Mutational analysis of a nanobody designed against a Pseudomonas DUF3630 domain-containing protein

Target sequence: MKQLEFEKVGDINSFFPYLCVYFKGESEPFMDVGISEKGVIEFTFYPSKKNVVLSISQWEELSARAQVFLMAELRNKEFE

Starting nanobody (VHH): QVQLQESGGGLVQAGGSLRLSCAASERTFSISVMGWFRQGPGKEREFAAAIILSGGSTYYADSVKGRFTISRDNDKNTVYLQMNSLKPDDTAVYYCAAAEFGLDEDGGLRLIKKYWGQGTQVTVSS

Predicted starting complex, target first:
Amino acid sequence: MKQLEFEKVGDINSFFPYLCVYFKGESEPFMDVGISEKGVIEFTFYPSKKNVVLSISQWEELSARAQVFLMAELRNKEFE
Amino acid sequence: QVQLQESGGGLVQAGGSLRLSCAASERTFSISVMGWFRQGPGKEREFAAAIILSGGSTYYADSVKGRFTISRDNDKNTVYLQMNSLKPDDTAVYYCAAAEFGLDEDGGLRLIKKYWGQGTQVTVSS
Repeated sequence: MKQLEFEKVGDINSFFPYLCVYFKGESEPFMDVGISEKGVIEFTFYPSKKNVVLSISQWEELSARAQVFLMAELRNKEFE
Repeated sequence: QVQLQESGGGLVQAGGSLRLSCAASERTFSISVMGWFRQGPGKEREFAAAIILSGGSTYYADSVKGRFTISRDNDKNTVYLQMNSLKPDDTAVYYCAAAEFGLDEDGGLRLIKKYWGQGTQVTVSS
């Protein structure tokens, strides 16, 4: 079962929260979606002993969810 | 210059339904995402729903999933938010938003431009 789950997490050391991504049923995220200081989406994949395997539809879901995340977190062009 | 105009807000009893509309003033060929945000009394503006215009994929905040449905009219620059099973906690000003994304010189995905509507009040009485 490869359903993705998303959790927004605040970061006291960063201007933006990040969006943790889990495979359903796992207690640890395998990656997160972050926003750089320049307002650019960054995907960070965490080290793991096994490969992370995503389908094309899962990849498209990540991309779309990242766009929604960026839209939600950037309230204007100046990063307030 | 794109302008967004919301309509359909109002007063409704708990358990009821409302349908919000958001019309864009011009063709929005550069707009890739449209959606709805809401701001309740004493709260920060929060995401509610979004639709990716190229493929029609939809996404929802957990608080509204299963109760709200975002859709679009392919023949018009209009998106809708069908809100069912409304609760008093859904009381808010609902804002339509549209976003244009692009790549910067480094190839990074970034927000180019975001448009907001003026908002429409939804009040859910108990």

The target site is mostly helical, spanning Glu60 to Glu78, with nonpolar residues (Ala64, Val68, Leu70, Met71, Ala72, Leu74) among charged and polar ones. It also includes strand residues Glu5, Lys8 and Gly39 to Ile41, and loop residue Lys38. Numbering is sequential along each chain, not by an antibody scheme.

All structures and mutational effects are inferred by computation, not measured. Every mutation is in the nanobody, and each variant is made from and compared with the template, the best design up to that point. The first template is the starting nanobody, which has no reliably predicted position on the target.

Variant 1. With p.Leu109Met in CDR3, the predicted strength of binding persists at about the same level. One flexible nonpolar side chain replaces another, and neither design settles on the target. The template is unchanged.

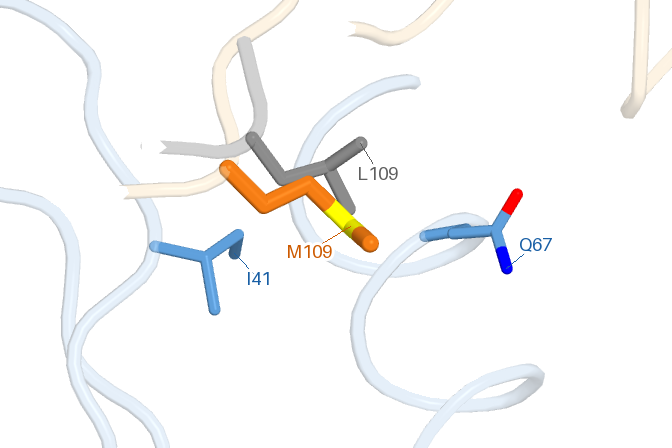
Close-up of p.Leu109Met with target Ile41 and Gln67, showing the old side chain in gray, the new one in orange and target residues in blue. Only one of the repeated predictions is pictured each time, with dashes for its possible hydrogen bonds; the discussion ignores those that don't recur across predictions.

Variant 2. The p.Lys113Asp variant, altered in CDR3, is predicted to bind much like the template. The charge is reversed, but Asp113 finds no consistent partner on the target, which may explain the indifference. The mutation is not retained.

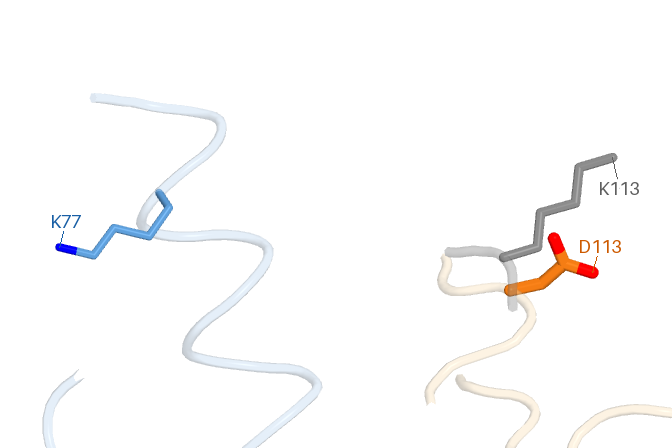
Close-up of p.Lys113Asp with target Lys77.

Variant 3. With p.Ile52Tyr in CDR2 and p.Ala98Trp in CDR3, predicted engagement with the target fades. Both introduce bulky rings that may be hard to accommodate, but there is no dependable complex in which to assign the cause. Both are discarded.

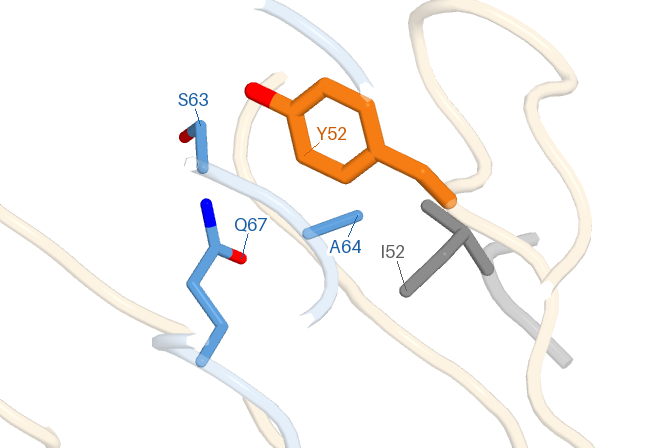
Close-up of p.Ile52Tyr with target Ser63, Ala64 and Gln67.

Variant 4. Binding is evaluated for p.Leu111Asn in CDR3, which is predicted to hurt it. Placement is uncertain before and after, so contacts offer no explanation. Since a polar amide is the only change, this position may prefer a nonpolar side chain. Leu111 stays.

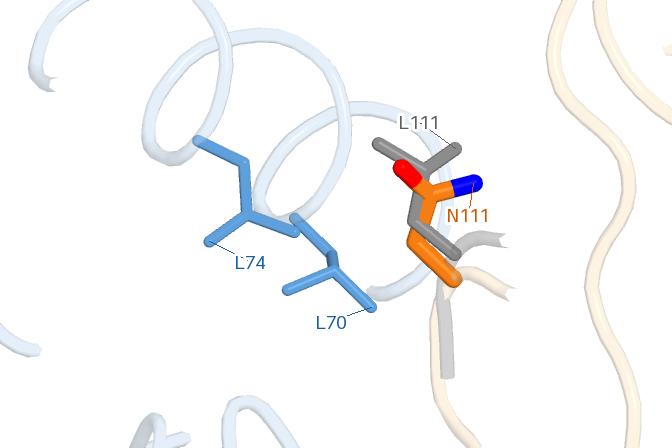
Close-up of p.Leu111Asn with target Leu70 and Leu74.

Variant 5. For this binder, p.Ser32Gly in CDR1 with p.Lys114Arg in CDR3 is roughly binding-neutral in the prediction. The first removes a small side chain and the second conserves a positive charge. The binding mode remains unresolved, and neither is kept.

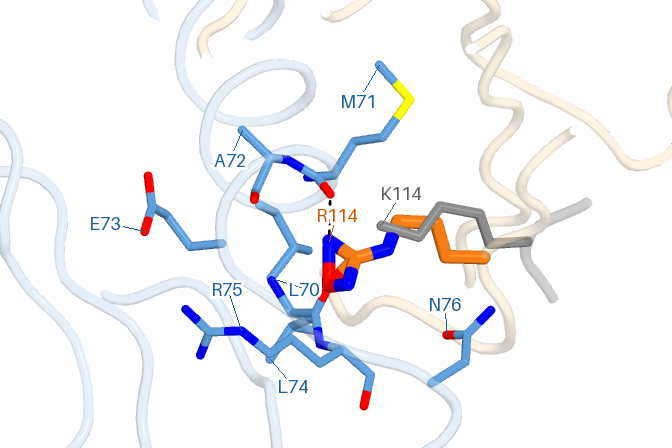
Close-up of p.Lys114Arg with target residues Leu70 to Asn76.

Variant 6. With p.Leu111Ile and p.Lys114Tyr, both in CDR3, the predicted strength of binding grows. A defined complex now emerges. Ile111 rests against target Leu70, Met71 and Leu74. Tyr114 lies along target Leu74, Arg75 and Glu78, hydrogen bonding to Glu78 and to the backbone of Leu74. A branched hydrocarbon plausibly suits the nonpolar patch, and a hydroxyl-bearing ring its polar edge, although their contributions cannot be separated. This variant becomes the template.

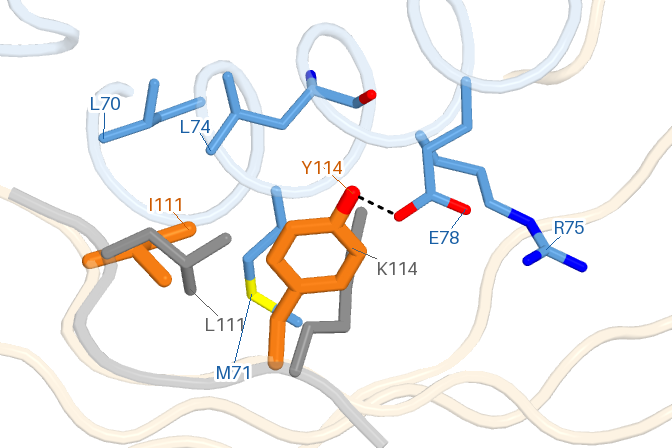
Close-up of p.Lys114Tyr and p.Leu111Ile with target Leu70, Met71, Leu74, Arg75 and Glu78.

Variant 7. The variant combining p.Ile52Leu in CDR2 with p.Ala98Gly, p.Gly108Phe and p.Leu109Met in CDR3 is a weaker predicted binder than the template. Position 52 still meets target Ala64, position 98 still grazes target Met71, and Phe108 adds packing against target Val40. However, Leu109 has a backbone-to-backbone hydrogen bond with target Ile41 and packs against Ile41 and Gln67, whereas Met109 here only brushes Gly39 to Ile41. Target Met71 also loses binder Phe101 while gaining binder Ala97. Loosening of CDR3 from the strand may explain the decline, but no single mutation can be blamed. None is retained.

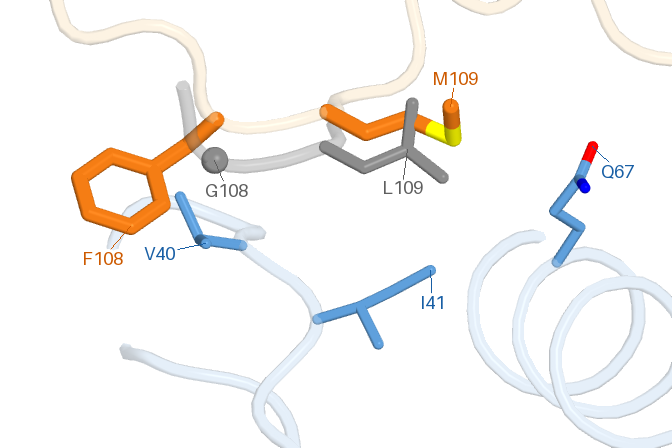
Close-up of p.Leu109Met and p.Gly108Phe with target Val40, Ile41 and Gln67.

Variant 8. With p.Val33His in CDR1 and p.Ala97Leu, p.Phe101Ser and p.Leu109Val in CDR3, predicted engagement fades sharply. The nanobody no longer has a definite position. In the template, Val33 and Ala97 lie at the fringe of target Met71, Phe101 covers target Gln67, Leu70 and Met71, and Leu109 holds the strand. Serine cannot replace the ring's nonpolar surface, and the larger residues at 33 and 97 may crowd the helix. The set is discarded.

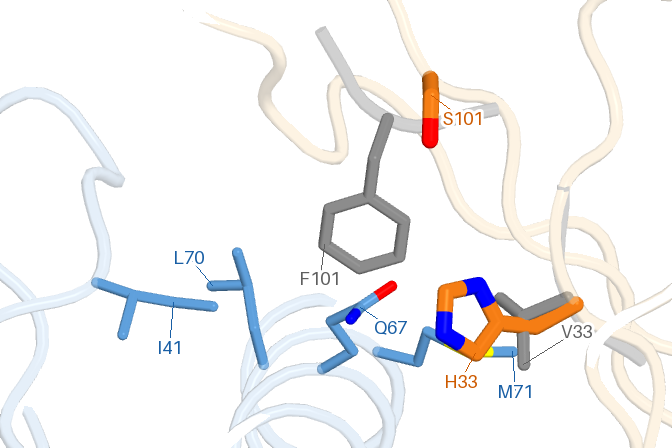
Close-up of p.Val33His and p.Phe101Ser, laid onto the template's pose, with target Ile41, Gln67, Leu70 and Met71.

Variant 9. Binding is evaluated for p.Tyr114Leu in CDR3, which is predicted to help it greatly. Leucine gives up both tyrosine hydrogen bonds and the packing along target Leu74, Arg75 and Glu78, and contacts target Met71 instead. Binder framework residue Arg45 also comes to rest against target Arg75. In this background, closer nonpolar enclosure of Met71 and the new framework contact apparently outweigh the lost polar bonds. This variant becomes the template.

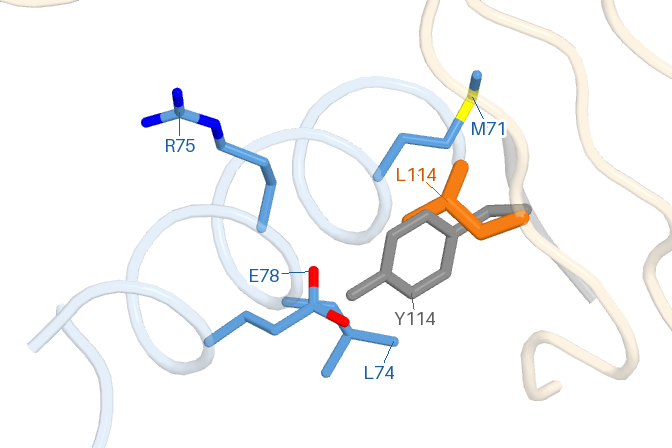
Close-up of p.Tyr114Leu with target Met71, Leu74, Arg75 and Glu78.

Variant 10. For this binder, p.Leu109Asn with p.Leu114Ala, both in CDR3, severely hinders predicted binding. The two leucines pack against target Ile41 and Gln67 and against target Met71, respectively. Making one polar and truncating the other probably strips nonpolar surface from two parts of the interface, and no reliable complex remains. Both leucines stay.

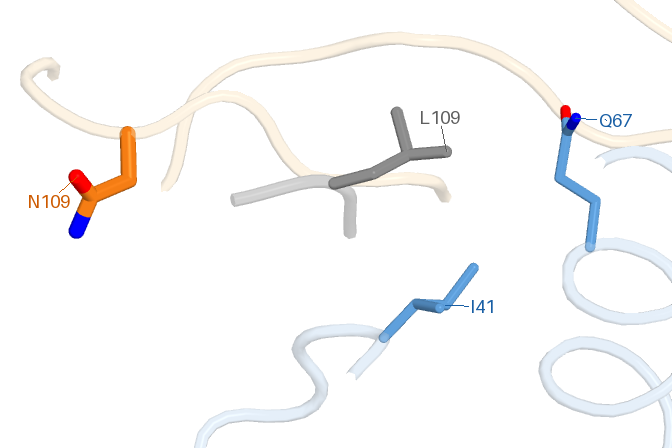
Close-up of p.Leu109Asn, laid onto the template's pose, with target Ile41 and Gln67.

Variant 11. With p.Ile31Leu in CDR1 and p.Arg110Glu, p.Ile111Leu and p.Leu114Lys in CDR3, the predicted strength of binding shrinks drastically. Ile31 has no consistent contact to lose, while Arg110 packs against target Val40. The other two mutations restore the starting residues beside target Met71, and placement becomes uncertain, as it is for the starting nanobody. Those reversions are plausible causes, though the charge reversal at 110 may contribute. The template is unchanged.

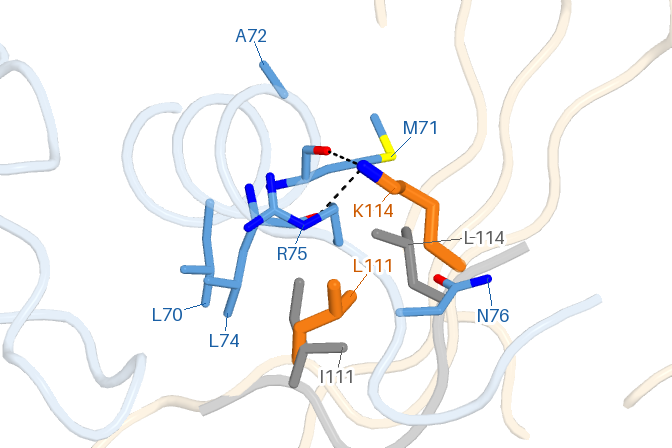
Close-up of p.Ile111Leu and p.Leu114Lys with target Leu70, Met71, Ala72, Leu74, Arg75 and Asn76.

Variant 12. The variant carrying p.Leu109Ser and p.Ile111Val in CDR3 is a far weaker predicted binder than the template. Its binding mode is undefined. Serine retains the backbone atoms that bond to target Ile41 but lacks leucine's packing surface, and valine offers target Leu70, Met71 and Leu74 one carbon fewer than isoleucine. Side-chain reach may matter at either position. Neither mutation is kept.

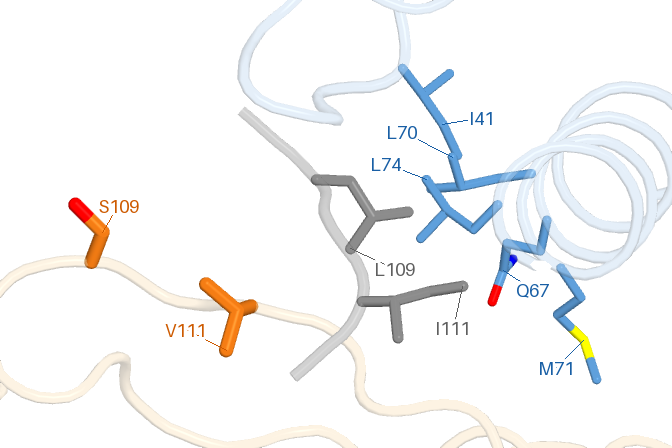
Close-up of p.Leu109Ser and p.Ile111Val, laid onto the template's pose, with target Ile41, Gln67, Leu70, Met71 and Leu74.

Variant 13. With p.Tyr59His in CDR2 and p.Leu109Met, p.Lys113Asp and p.Leu114Tyr in CDR3, predicted engagement intensifies. His59 keeps tyrosine's contacts with target Glu61 and Ala64 but not Glu60. Met109 preserves the backbone bond and packing of Leu109, so methionine can fit here despite its loose contact in variant 7. Position 113 remains without a steady partner. Tyr114 leaves target Met71 and recovers its packing and hydrogen bonds around target Leu74 to Glu78.

Elsewhere, binder Arg45 gains hydrogen bonds to target Asn76 and the backbone of Ala72, binder Phe101 gains target Leu70, and binder Phe37 loses target Met71. The added polar bonds may contribute, but Tyr114 alone fares much worse than leucine in variant 9, so the gain can only be credited to the combination. All four mutations enter the template.

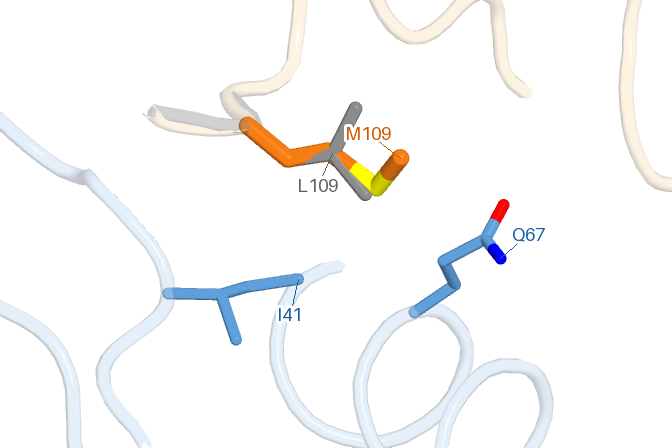
Close-up of p.Leu109Met with target Ile41 and Gln67.

Variant 14. Binding is evaluated for p.Ala98Leu with p.Met109Val in CDR3, which is predicted to hurt it badly. Ala98 only skims target Met71, and its position may lack room for leucine. Valine is shorter than methionine and branches near the backbone, so it may not span target Ile41 and Gln67. The complex loses definition, and both mutations are discarded.

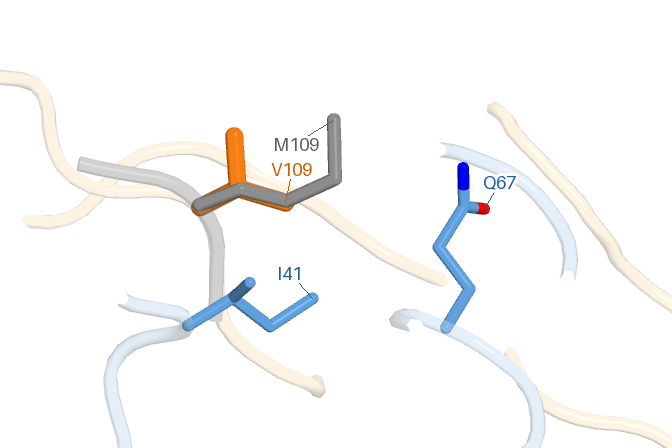
Close-up of p.Met109Val with target Ile41 and Gln67.

Variant 15. For this binder, p.Ala50Val and p.His59Lys in CDR2, together with p.Ala99Lys and p.Tyr114Val in CDR3, strongly hinder predicted binding. No dependable placement survives. In the template, Ala50 grazes target Val68, His59 meets target Glu61 and Ala64, and Ala99 sits against target Met71. Lys99 would bring a long, charged chain into that nonpolar contact, and Val114 cannot make tyrosine's side-chain hydrogen bonds. Either could contribute, and the template stands.

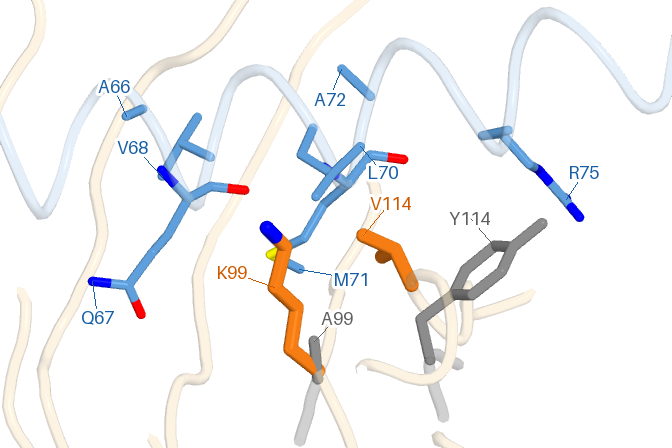
Close-up of p.Tyr114Val and p.Ala99Lys, laid onto the template's pose, with target Ala66 to Val68, Leu70 to Ala72 and Arg75.

Variant 16. With p.His59Arg in CDR2 and p.Ala97Ile, p.Phe101Leu and p.Ile111His in CDR3, the predicted strength of binding shrinks steeply. The nanobody's position becomes uncertain. Phe101 and Ile111 jointly cover target Leu70 and Met71, so shrinking one and making the other polar probably weakens that cluster. The effects of Arg59, near target Glu61, and of the bulkier Ile97 cannot be distinguished. None is retained.

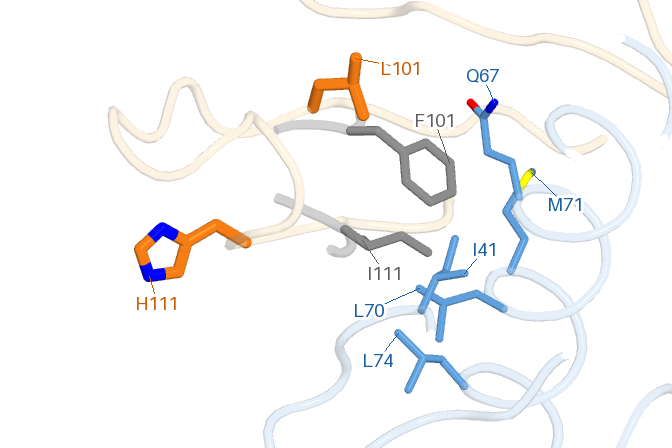
Close-up of p.Phe101Leu and p.Ile111His, laid onto the template's pose, with target Ile41, Gln67, Leu70, Met71 and Leu74.

Variant 17. The variant with p.Ala50Glu in CDR2 and p.Ala99Phe in CDR3 is a much weaker predicted binder than the template. Glutamate would place a charge beside nonpolar target Val68, and phenylalanine a large ring where a methyl group already reaches target Met71. Poor solvation or crowding could account for the loss of a defined complex. Both alanines stay.

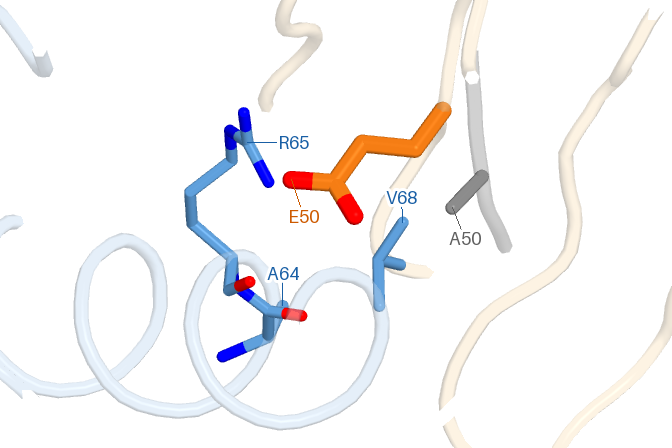
Close-up of p.Ala50Glu with target Ala64, Arg65 and Val68.

Variant 18. With p.Val33Thr in CDR1, p.Ile52Val in CDR2, and p.Ala99Pro and p.Phe101Thr in CDR3, predicted engagement fades markedly. No reliable binding mode remains. All four template residues touch the target helix, Val33 only lightly. The mutations add polarity near target Gln67 and Met71, shorten the contact with target Ala64, constrain the CDR3 backbone and remove the Phe101 ring, any of which could contribute. The set is discarded.

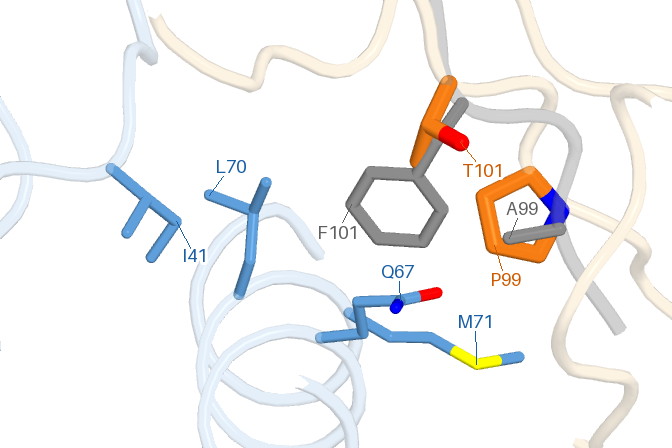
Close-up of p.Phe101Thr and p.Ala99Pro, laid onto the template's pose, with target Ile41, Gln67, Leu70 and Met71.

The best design overall is variant 13, which carries p.Tyr59His, p.Leu109Met, p.Leu111Ile, p.Lys113Asp and p.Lys114Tyr relative to the start. It is predicted to bind far better than the starting nanobody, through a confidently modelled interface.

Final sequence: QVQLQESGGGLVQAGGSLRLSCAASERTFSISVMGWFRQGPGKEREFAAAIILSGGSTHYADSVKGRFTISRDNDKNTVYLQMNSLKPDDTAVYYCAAAEFGLDEDGGMRIIDYYWGQGTQVTVSS

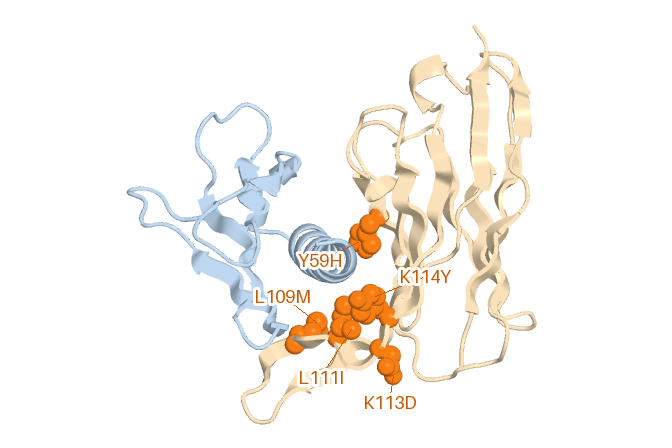
The final complex, with the target in pale blue, the binder in pale orange and side chains that differ from the start as orange spheres.

The predictions favor nonpolar coverage of target Leu70, Met71 and Leu74, supplied by a small Ala99, an aromatic Phe101 and a branched Ile111. At binder position 109 they favor leucine or methionine, packed against target Ile41 and Gln67 with a backbone bond to Ile41, while neighboring Arg110 rests on target Val40. Position 114 has two options that depend on context: leucine against target Met71, or tyrosine bonding to target Leu74 and Glu78.

The rest of the modelled interface is worth preserving. Binder Ile52 and His59 cover target Ala64, and framework Phe37, Phe47 and Trp116 line the helix from target Arg65 to Arg75. Binder Glu44 forms a salt bridge with target Lys8, and binder Arg45 bonds to target Ala72 and Asn76. Two like-charge pairs remain, binder Arg45 with target Arg75 and binder Asp62 with target Glu5, and neither binder residue is tested by mutation.

The predictions disfavor short or polar residues at binder position 109, polar residues at 111, loss of the ring at 101, and added bulk or charge at alanines 50 and 97 to 99. Apart from asparagine at 111, these cautions rest on combined mutations and are less certain for any one position.